Fitting a nanobody to a transglutaminase-like protein

How can a binder cover greasy side chains while satisfying the polar groups scattered among them? That is the problem at this largely helical site on a transglutaminase-like domain-containing protein from Bacillota, where aromatic and aliphatic residues lie beside amides and charges.

Target sequence: MVNQIREYAVIFRKAIQSMPMSEFPKSLYFDRFPRGCCGDTSKLFSKFLSSKGIKAYYVWGIRDDEYSHAWLEHDDIIIDLTADQFEEVHEEVIVTKYRDWHSQFEIQNKVALDFEEFNEYNAKRLGAIYKNILNKINEECMKN

Starting nanobody: EVQLVESGGGLVQAGGSLRLSCVASGITVNTIFLAWYRQPPGNERDWVATIMGTLITYADSVKGRFTVSRDNAKNTLYLQMNSLEPEDTATYYCWDELNEIWGQGTLVTVSS

In silico complex, binder last:
């Protein structure tokens, strides 16, 4: 399970990094990806995992310096595609059962998330980006 | 117009095998994002398996018994179902996530 989720996460993150800025609404901070994107990226990847039969919880917490961070958890597996927004993290994708770096955050909420349950504006906005990410993955796969 | 058409369903005794087909027609964009779902009588639609390019995932209830394969030249997705159990009784659907299209379904009934 861990290796499969990691493979999905790598593919998904590469797609986001490869997309031109014109494919992101200006209301999202993807021009500085991964900075400021942990929540939206986690919500988008949660939808991707759901279509693969993998249910994940949306988790966010606060560090003692008041920085917040969000990621996903499936059972005991931590799934984080934006932790390298922090200078001490070098991995673009963290998929692991070990709560090492993530233990510094005091968890504020852990909820199963259908991102379409957000307000109508955010659901429509994230839906369009999700489709563009899928198109990008599809295009890259078809080149091979 | 894009359509997905499932076929190969029917009545089979427990322990038997069936192969389902899902044929895509009218599609202008080839997709790597295909899946099988099933809806048991009186229940919600359940995920069975997903194929994304060469990556295949299965529901725990079907692992080792069901195999997904794809013939891109024929635009056909297959579900080989072996060691069928009465609990596998359902209408089986294919799903194209990229184009957001469901097939109309094919009924599988597994008798004891």
């Amino acid at each position: 399970m861990v290796n499969q989720i990691r493979e999905y996460a790598v593919i998904f993150r590469k797609a986001i990094q490869s997309m031109p800025m014109s494919e992101f609404p200006k209301s999202l901070y993807f021009d500085r990806f991964p900075r400021g994107c942990c929540g939206d990226t986690s919500k988008l990847f949660s939808k991707f995992l759901s279509s693969k039969g993998i249910k994940a919880y949306y988790v966010w917490g606060i560090r003692d310096d008041e920085y917040s961070h969000a990621w996903l958890e499936h059972d005991d597996i931590i799934i984080d595609l934006t932790a390298d927004q922090f200078e001490e993290v070098h991995e673009e994708v963290i998929v692991t059962k070990y709560r090492d770096w993530h233990s510094q955050f005091e968890i504020q909420n852990k909820v199963a998330l259908d991102f379409e349950e957000f307000n109508e504006y955010n659901a429509k906005r994230l839906g369009a980006i999700y489709k563009n990410i899928l198109n990008k993955i599809n295009e890259e796969c078809m080149k091979n | 117009e894009v359509q997905l058409v499932e076929s190969g369903g029917g009545l089979v005794q427990a322990g038997g095998s069936l192969r389902l087909s899902c044929v895509a027609s009218g599609i202008t964009v080839n997709t790597i994002f295909l899946a099988w779902y099933r809806q048991p009588p009186g229940n919600e639609r359940d995920w069975v398996a997903t194929i994304m390019g060469t990556l295949i995932t299965y529901a725990d209830s079907v692992k080792g018994r069901f195999t997904v394969s794809r013939d891109n030249a024929k635009n056909t997705l297959y579900l080989q179902m072996n060691s069928l159990e009465p609990e596998d009784t359902a209408t089986y659907y294919c799903w194209d996530e990229l184009n957001e299209i469901w097939g109309q379904g094919t009924l599988v009934t597994v008798s004891s």

Numbering runs sequentially along each chain, without an antibody scheme. All structures and binding effects here are computed, not measured, and may be mistaken. Each variant is built on and compared with the template, the best design so far.

What does L98G do in the nanobody's CDR3? Prediction: it is expected to hurt greatly. Leucine lies against target L134, N135 and N138, and its backbone hydrogen-bonds to target K131. The variant cannot be placed reliably, perhaps because glycine removes that nonpolar cover and loosens the loop.

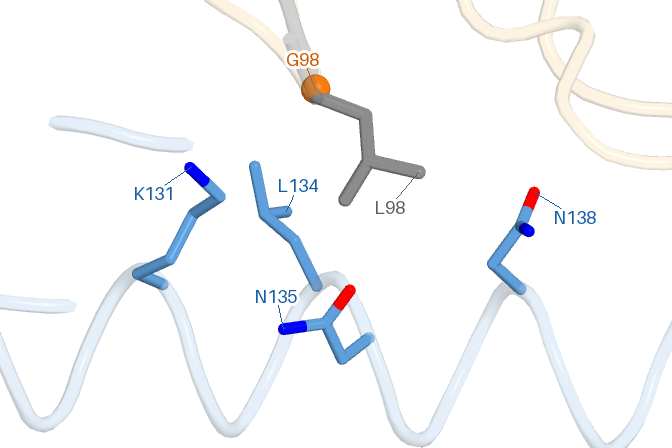
L98G overlaid on the template's pose near target K131, L134, N135 and N138, with the old side chain gray, the new orange and target residues blue. Here and below, any dashes link polar atoms that lie close in one sampled model; some don't hold up in repeat predictions, and the text doesn't count them.

How do V29G in CDR1 and G53A in CDR2 fare together? Prediction: the variant ranks higher and becomes the template. Binder position 29 gives up a faint contact with target N138, position 53 still only grazes target C141, and binder N30 leaves target M142. These contacts do not explain the gain, and neither substitution can be credited alone.

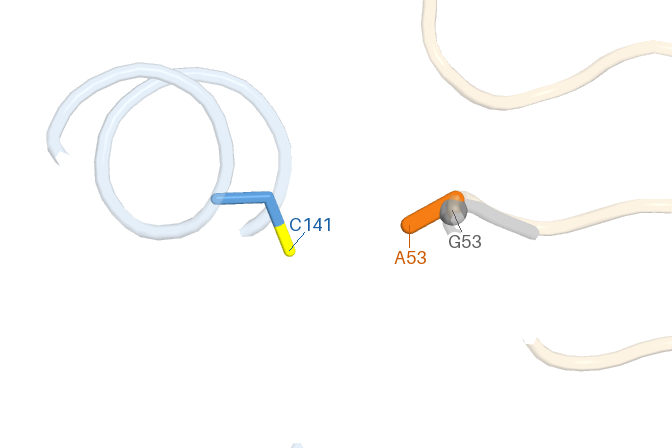
G53A beside target C141.

What follows from N30D in CDR1 with L98K? Prediction: binding is predicted to weaken sharply. In the template, binder N30 hydrogen-bonds through its backbone to target N138, which binder L98 also touches. No dependable binding geometry emerges. Lysine may suit the surface around target L134 poorly, but either new charge could be responsible.

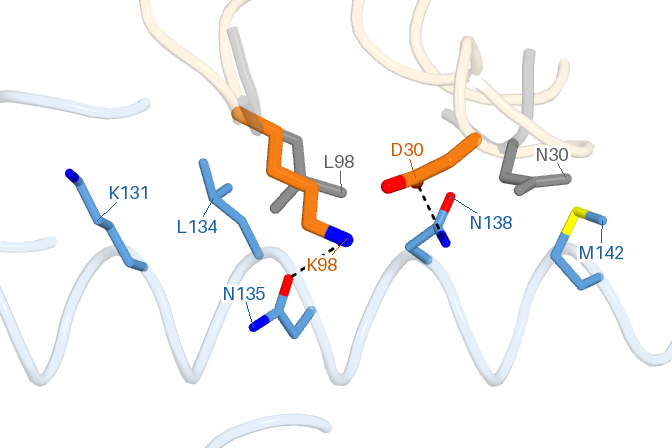
L98K and N30D near target K131, L134, N135, N138 and M142.

How does the CDR3 pair E97V and L98Y compare? Prediction: it ranks far lower. Binder E97 hydrogen-bonds to target S51 and Y130 and forms a salt bridge with target K52. Valine's side chain can do none of this, and tyrosine adds bulk next door. With the variant's placement uncertain, both explanations remain inferences.

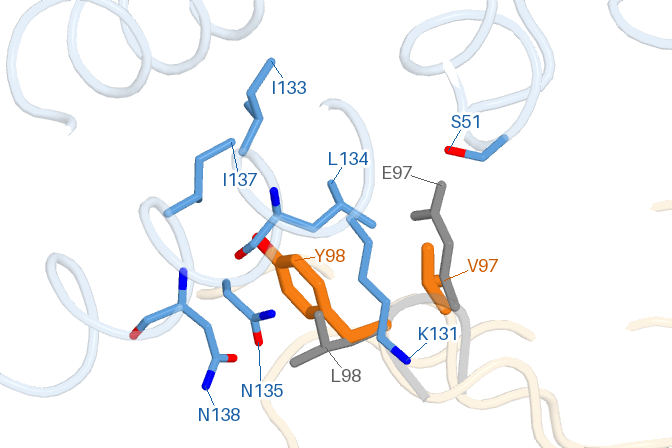
L98Y and E97V overlaid on the template's pose near target S51, K131, L134 and N138.

What about N30R with F33Y, both in CDR1? Prediction: a large loss of affinity is expected. Binder F33 nestles among target F48, L134, I137 and N138, a mostly nonpolar pocket where an added hydroxyl might lack room or a partner. The variant has no trustworthy pose, however, and the long, charged arginine could also be the cause.

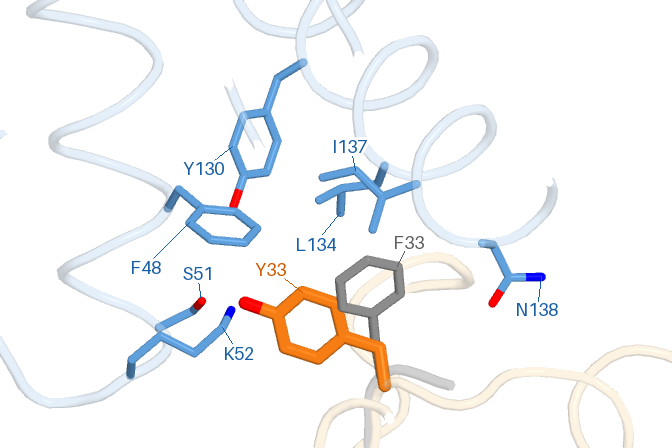
F33Y overlaid on the template's pose among target F48, L134, I137 and N138.

What is the effect of T31S in CDR1? Prediction: it is expected to help, and is carried forward. Both side chains merely brush target N138, while binder T57 shifts its packing from target Q4 to K52. Dropping a methyl group may let the loop settle more easily, though the local contacts show no clear reason.

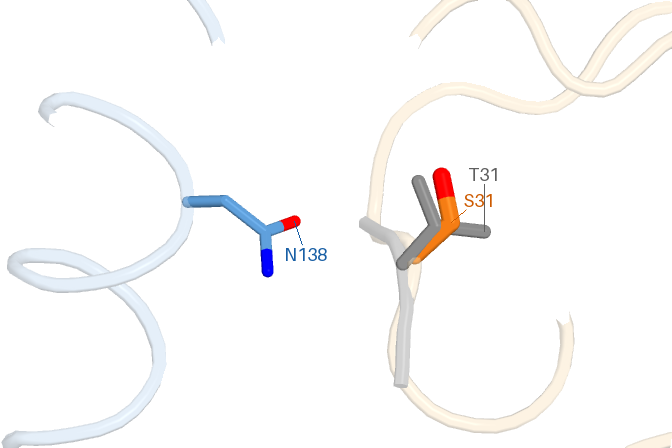
T31S beside target N138.

How does L98Y fare alone? Prediction: it ranks far below the template. Tyrosine keeps target L134 and reaches K131, but abandons N135 and N138. Binder F33 loses target F48 and N138, and binder I56 loses its backbone hydrogen bond to target Q4. Despite new contacts from binder A53 and T57, the larger ring appears to unseat the interface.

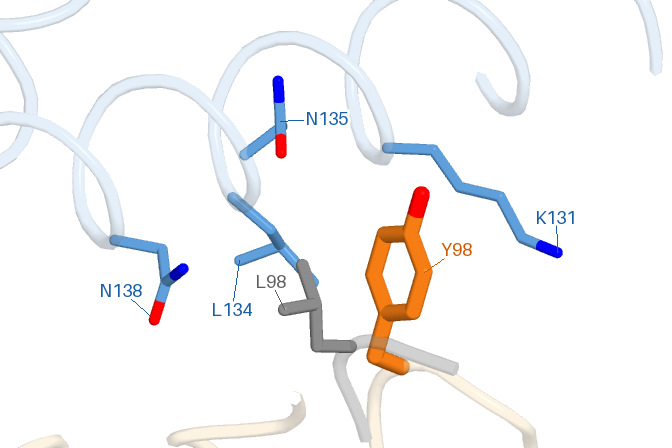
L98Y near target K131, L134, N135 and N138.

What does T57S do in CDR2? Prediction: the ranking is essentially unchanged, so the template stays. Serine preserves the hydrogen bond to the backbone of target K52 but gives up threonine's packing against target Y8 and K52. The methyl group apparently contributes little.

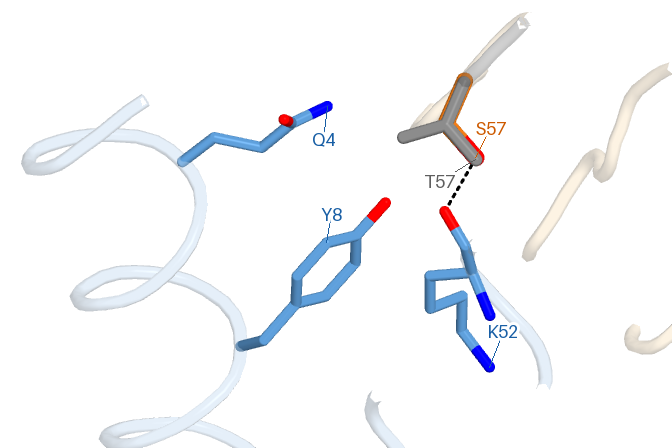
T57S near target Q4, Y8 and K52.

And L55P, also in CDR2? Prediction: this substitution is expected to hurt badly. Leucine rests against target E7 and Y8, whereas proline touches Q4 and Y8 and makes a backbone hydrogen bond to Y8. Binder I32 loses target I137, binder M52 loses target K52, and binder I56 no longer bonds to target Q4. Proline's rigid ring probably reshapes the loop.

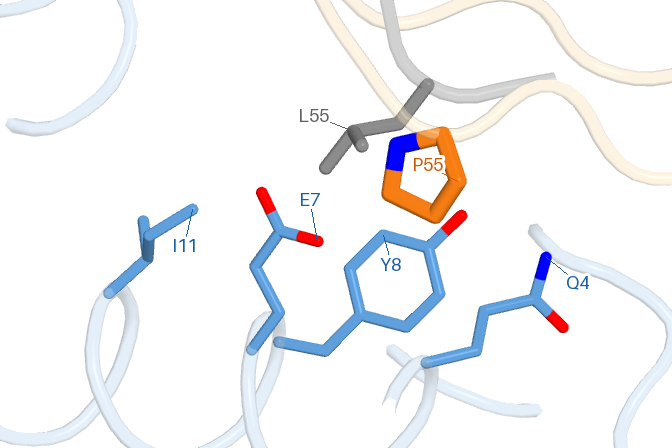
L55P near target Q4, E7, Y8 and I11.

What happens when I56L and T57Y enter CDR2 together? Prediction: modelled binding is much weaker. Tyrosine lies against target Q4 and Y8 and hydrogen-bonds to E7, but loses K52, while binder position 56 lets go of target Q4. Binder Y37 replaces binder T50 in bonding to the backbone of target S51. The interface seems to shift, although neither substitution is isolated.

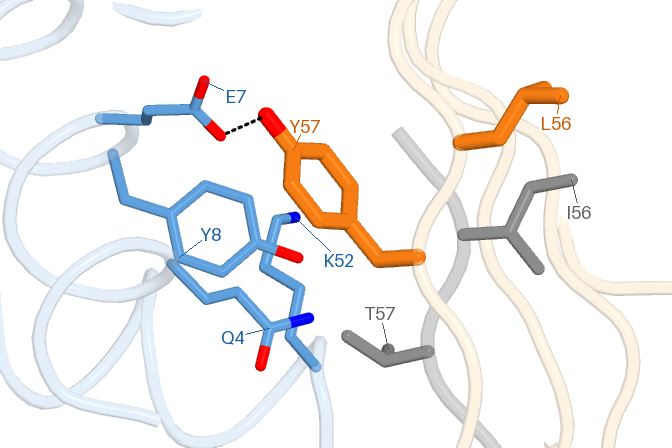
T57Y and I56L near target Q4, E7, Y8 and K52.

How does T57Y fare when paired with L98V? Prediction: the pair falls far down the ranking. The template's threonine engages target Y8 and K52, and its leucine covers target L134, N135 and N138. The variant's position is unresolved, so crowding by tyrosine and the shorter reach of valine are both possible causes.

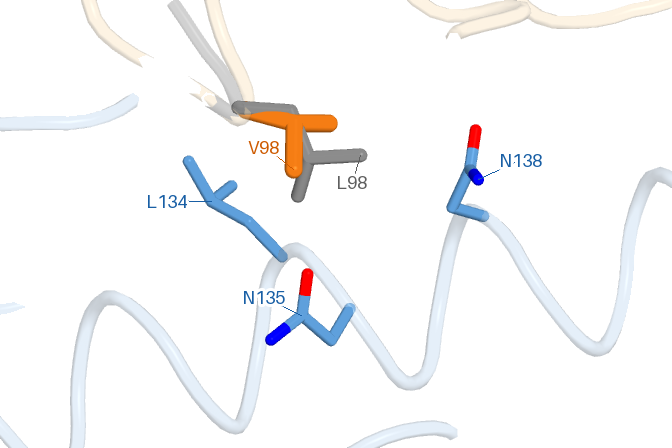
L98V near target L134, N135 and N138.

What do I32S in CDR1 and M52L in CDR2 bring? Prediction: they are predicted to weaken binding. Serine adds a hydrogen bond to target N138 but loses isoleucine's contact with target I137. Methionine touches target Y8, I11, F48 and K52, and leucine keeps only Y8 of these, turning toward I137 and C141. The new bond may not repay the lost packing.

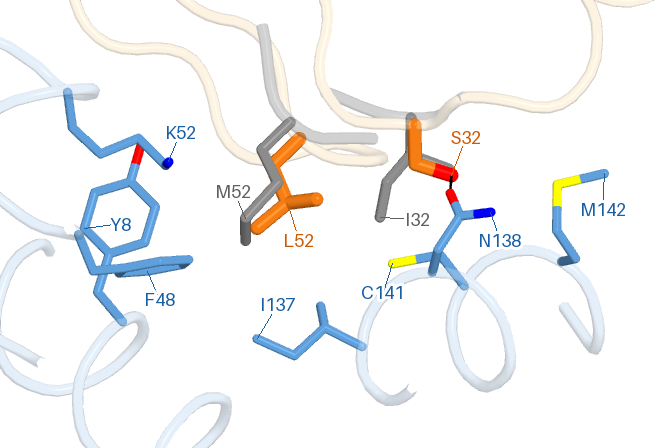
M52L and I32S near target Y8, F48, K52, I137, N138 and C141.

Where does F33L with L55I rank? Prediction: far below the template. Isoleucine preserves binder position 55's contacts with target E7 and Y8. Leucine at 33 retains only target N138, losing F48, L134 and I137, and binder I32 also leaves target I137. An underfilled pocket is the likelier cause, though the substitutions come together.

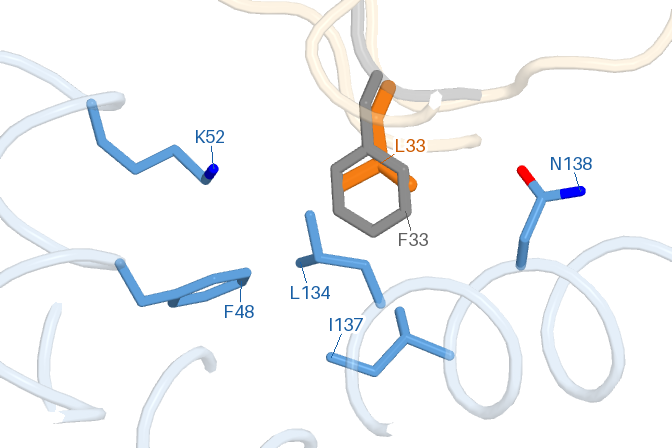
F33L among target F48, L134, I137 and N138.

What does S31L do in CDR1? Prediction: it is expected to hurt severely. Serine skims target N138, and leucine finds no lasting partner. Binder N30 and I32 both lose their backbone hydrogen bonds to target N138, and I32 slips off target I137. Given the earlier gain from threonine to serine, a small residue here seems to help its neighbors sit properly.

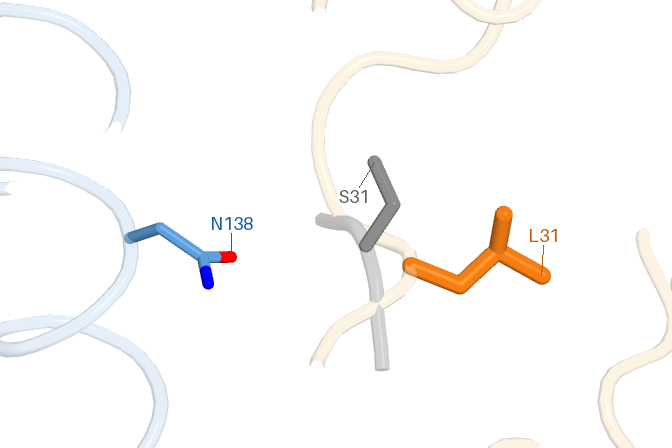
S31L beside target N138.

How do L55K and L98V fare together? Prediction: the computed affinity drops steeply. The original leucines contact target E7 and Y8 at one end of the site, and L134, N135 and N138 at the other. Lysine could in principle pair with target E7, but no credible pose supports that, and the blame cannot be divided.

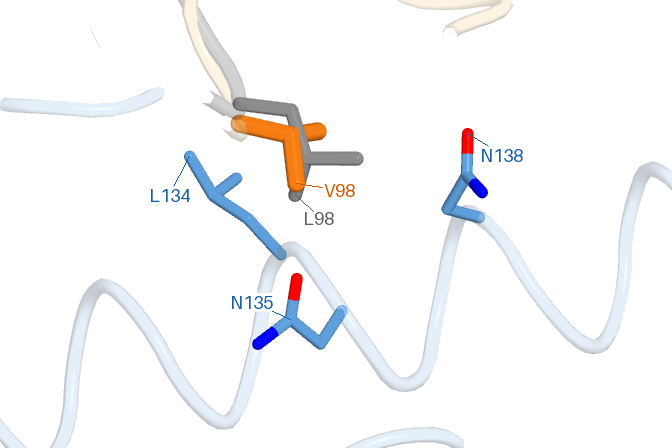
L98V beside target L134, N135 and N138.

What comes of I56V with T57N in CDR2? Prediction: the pair is predicted to strengthen binding and becomes the template. Asparagine hydrogen-bonds to target Q4 and Y8 and still touches K52, though threonine's bond to that backbone disappears. Binder position 56 loses its bond to target Q4, and binder E97 its salt bridge with target K52. An amide can both donate and accept hydrogen bonds, which may outweigh these losses, but valine could contribute too.

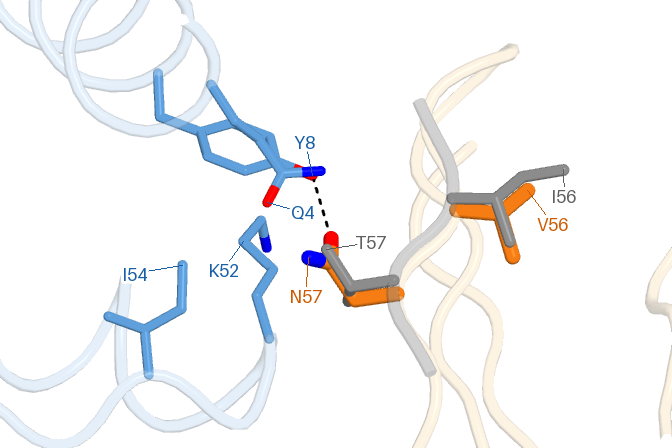
T57N and I56V near target Q4, Y8, K52 and I54.

What is the effect of T50Q in CDR2? Prediction: the variant ranks lower. Threonine hydrogen-bonds to the backbone of target S51 and sits against K52, while glutamine only brushes them. Its polar group is probably too far out along the side chain to make that close bond.

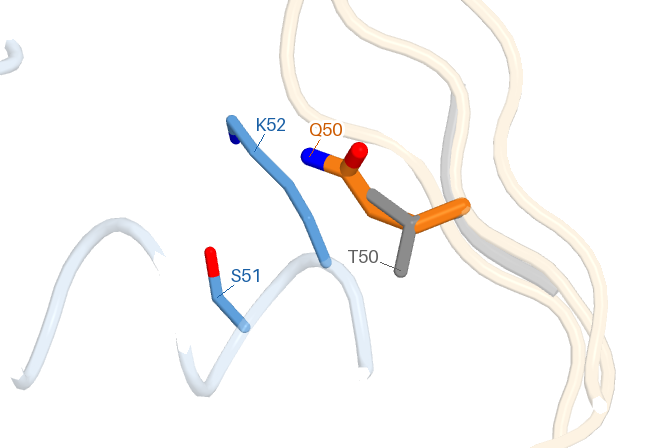
T50Q near target S51 and K52.

The best design carries V29G, T31S, G53A, I56V and T57N. It ranks far higher than the start, with a confidently predicted interface.

Final nanobody: EVQLVESGGGLVQAGGSLRLSCVASGITGNSIFLAWYRQPPGNERDWVATIMATLVNYADSVKGRFTVSRDNAKNTLYLQMNSLEPEDTATYYCWDELNEIWGQGTLVTVSS

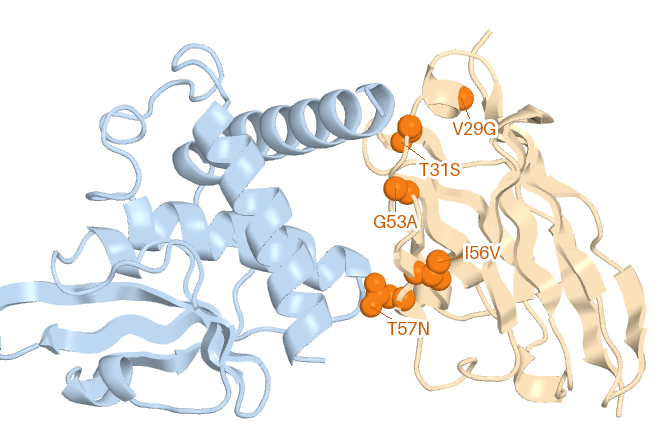
The final complex, with the target pale blue, the nanobody pale orange and side chains that differ from the start as orange spheres.

What does this target want from a binder? The predictions favor a well-fitted nonpolar core: binder F33 among target F48, L134 and I137, with binder I32 against target I137 and C141, and flexible binder M52 reaching target Y8, I11 and F48. They favor leucine at binder 98, over target L134, N135 and N138, and at binder 55, beside target E7 and Y8. Framework W47 rests on target K52 and G53.

Around this core, the favored design bonds the backbone of binder N30 and I32 to target N138, with a small serine at 31. Binder T50 bonds to target S51, binder E97 to target S51 and Y130, and binder N57, gained alongside V56, to target Q4 and Y8.

The clearest things the predictions disfavor are glycine or tyrosine at binder 98, leucine at 31, proline at 55 and glutamine at 50. Replacing binder I32, F33, M52 or E97, or putting tyrosine at 57, also looks risky, though that evidence comes only from paired substitutions.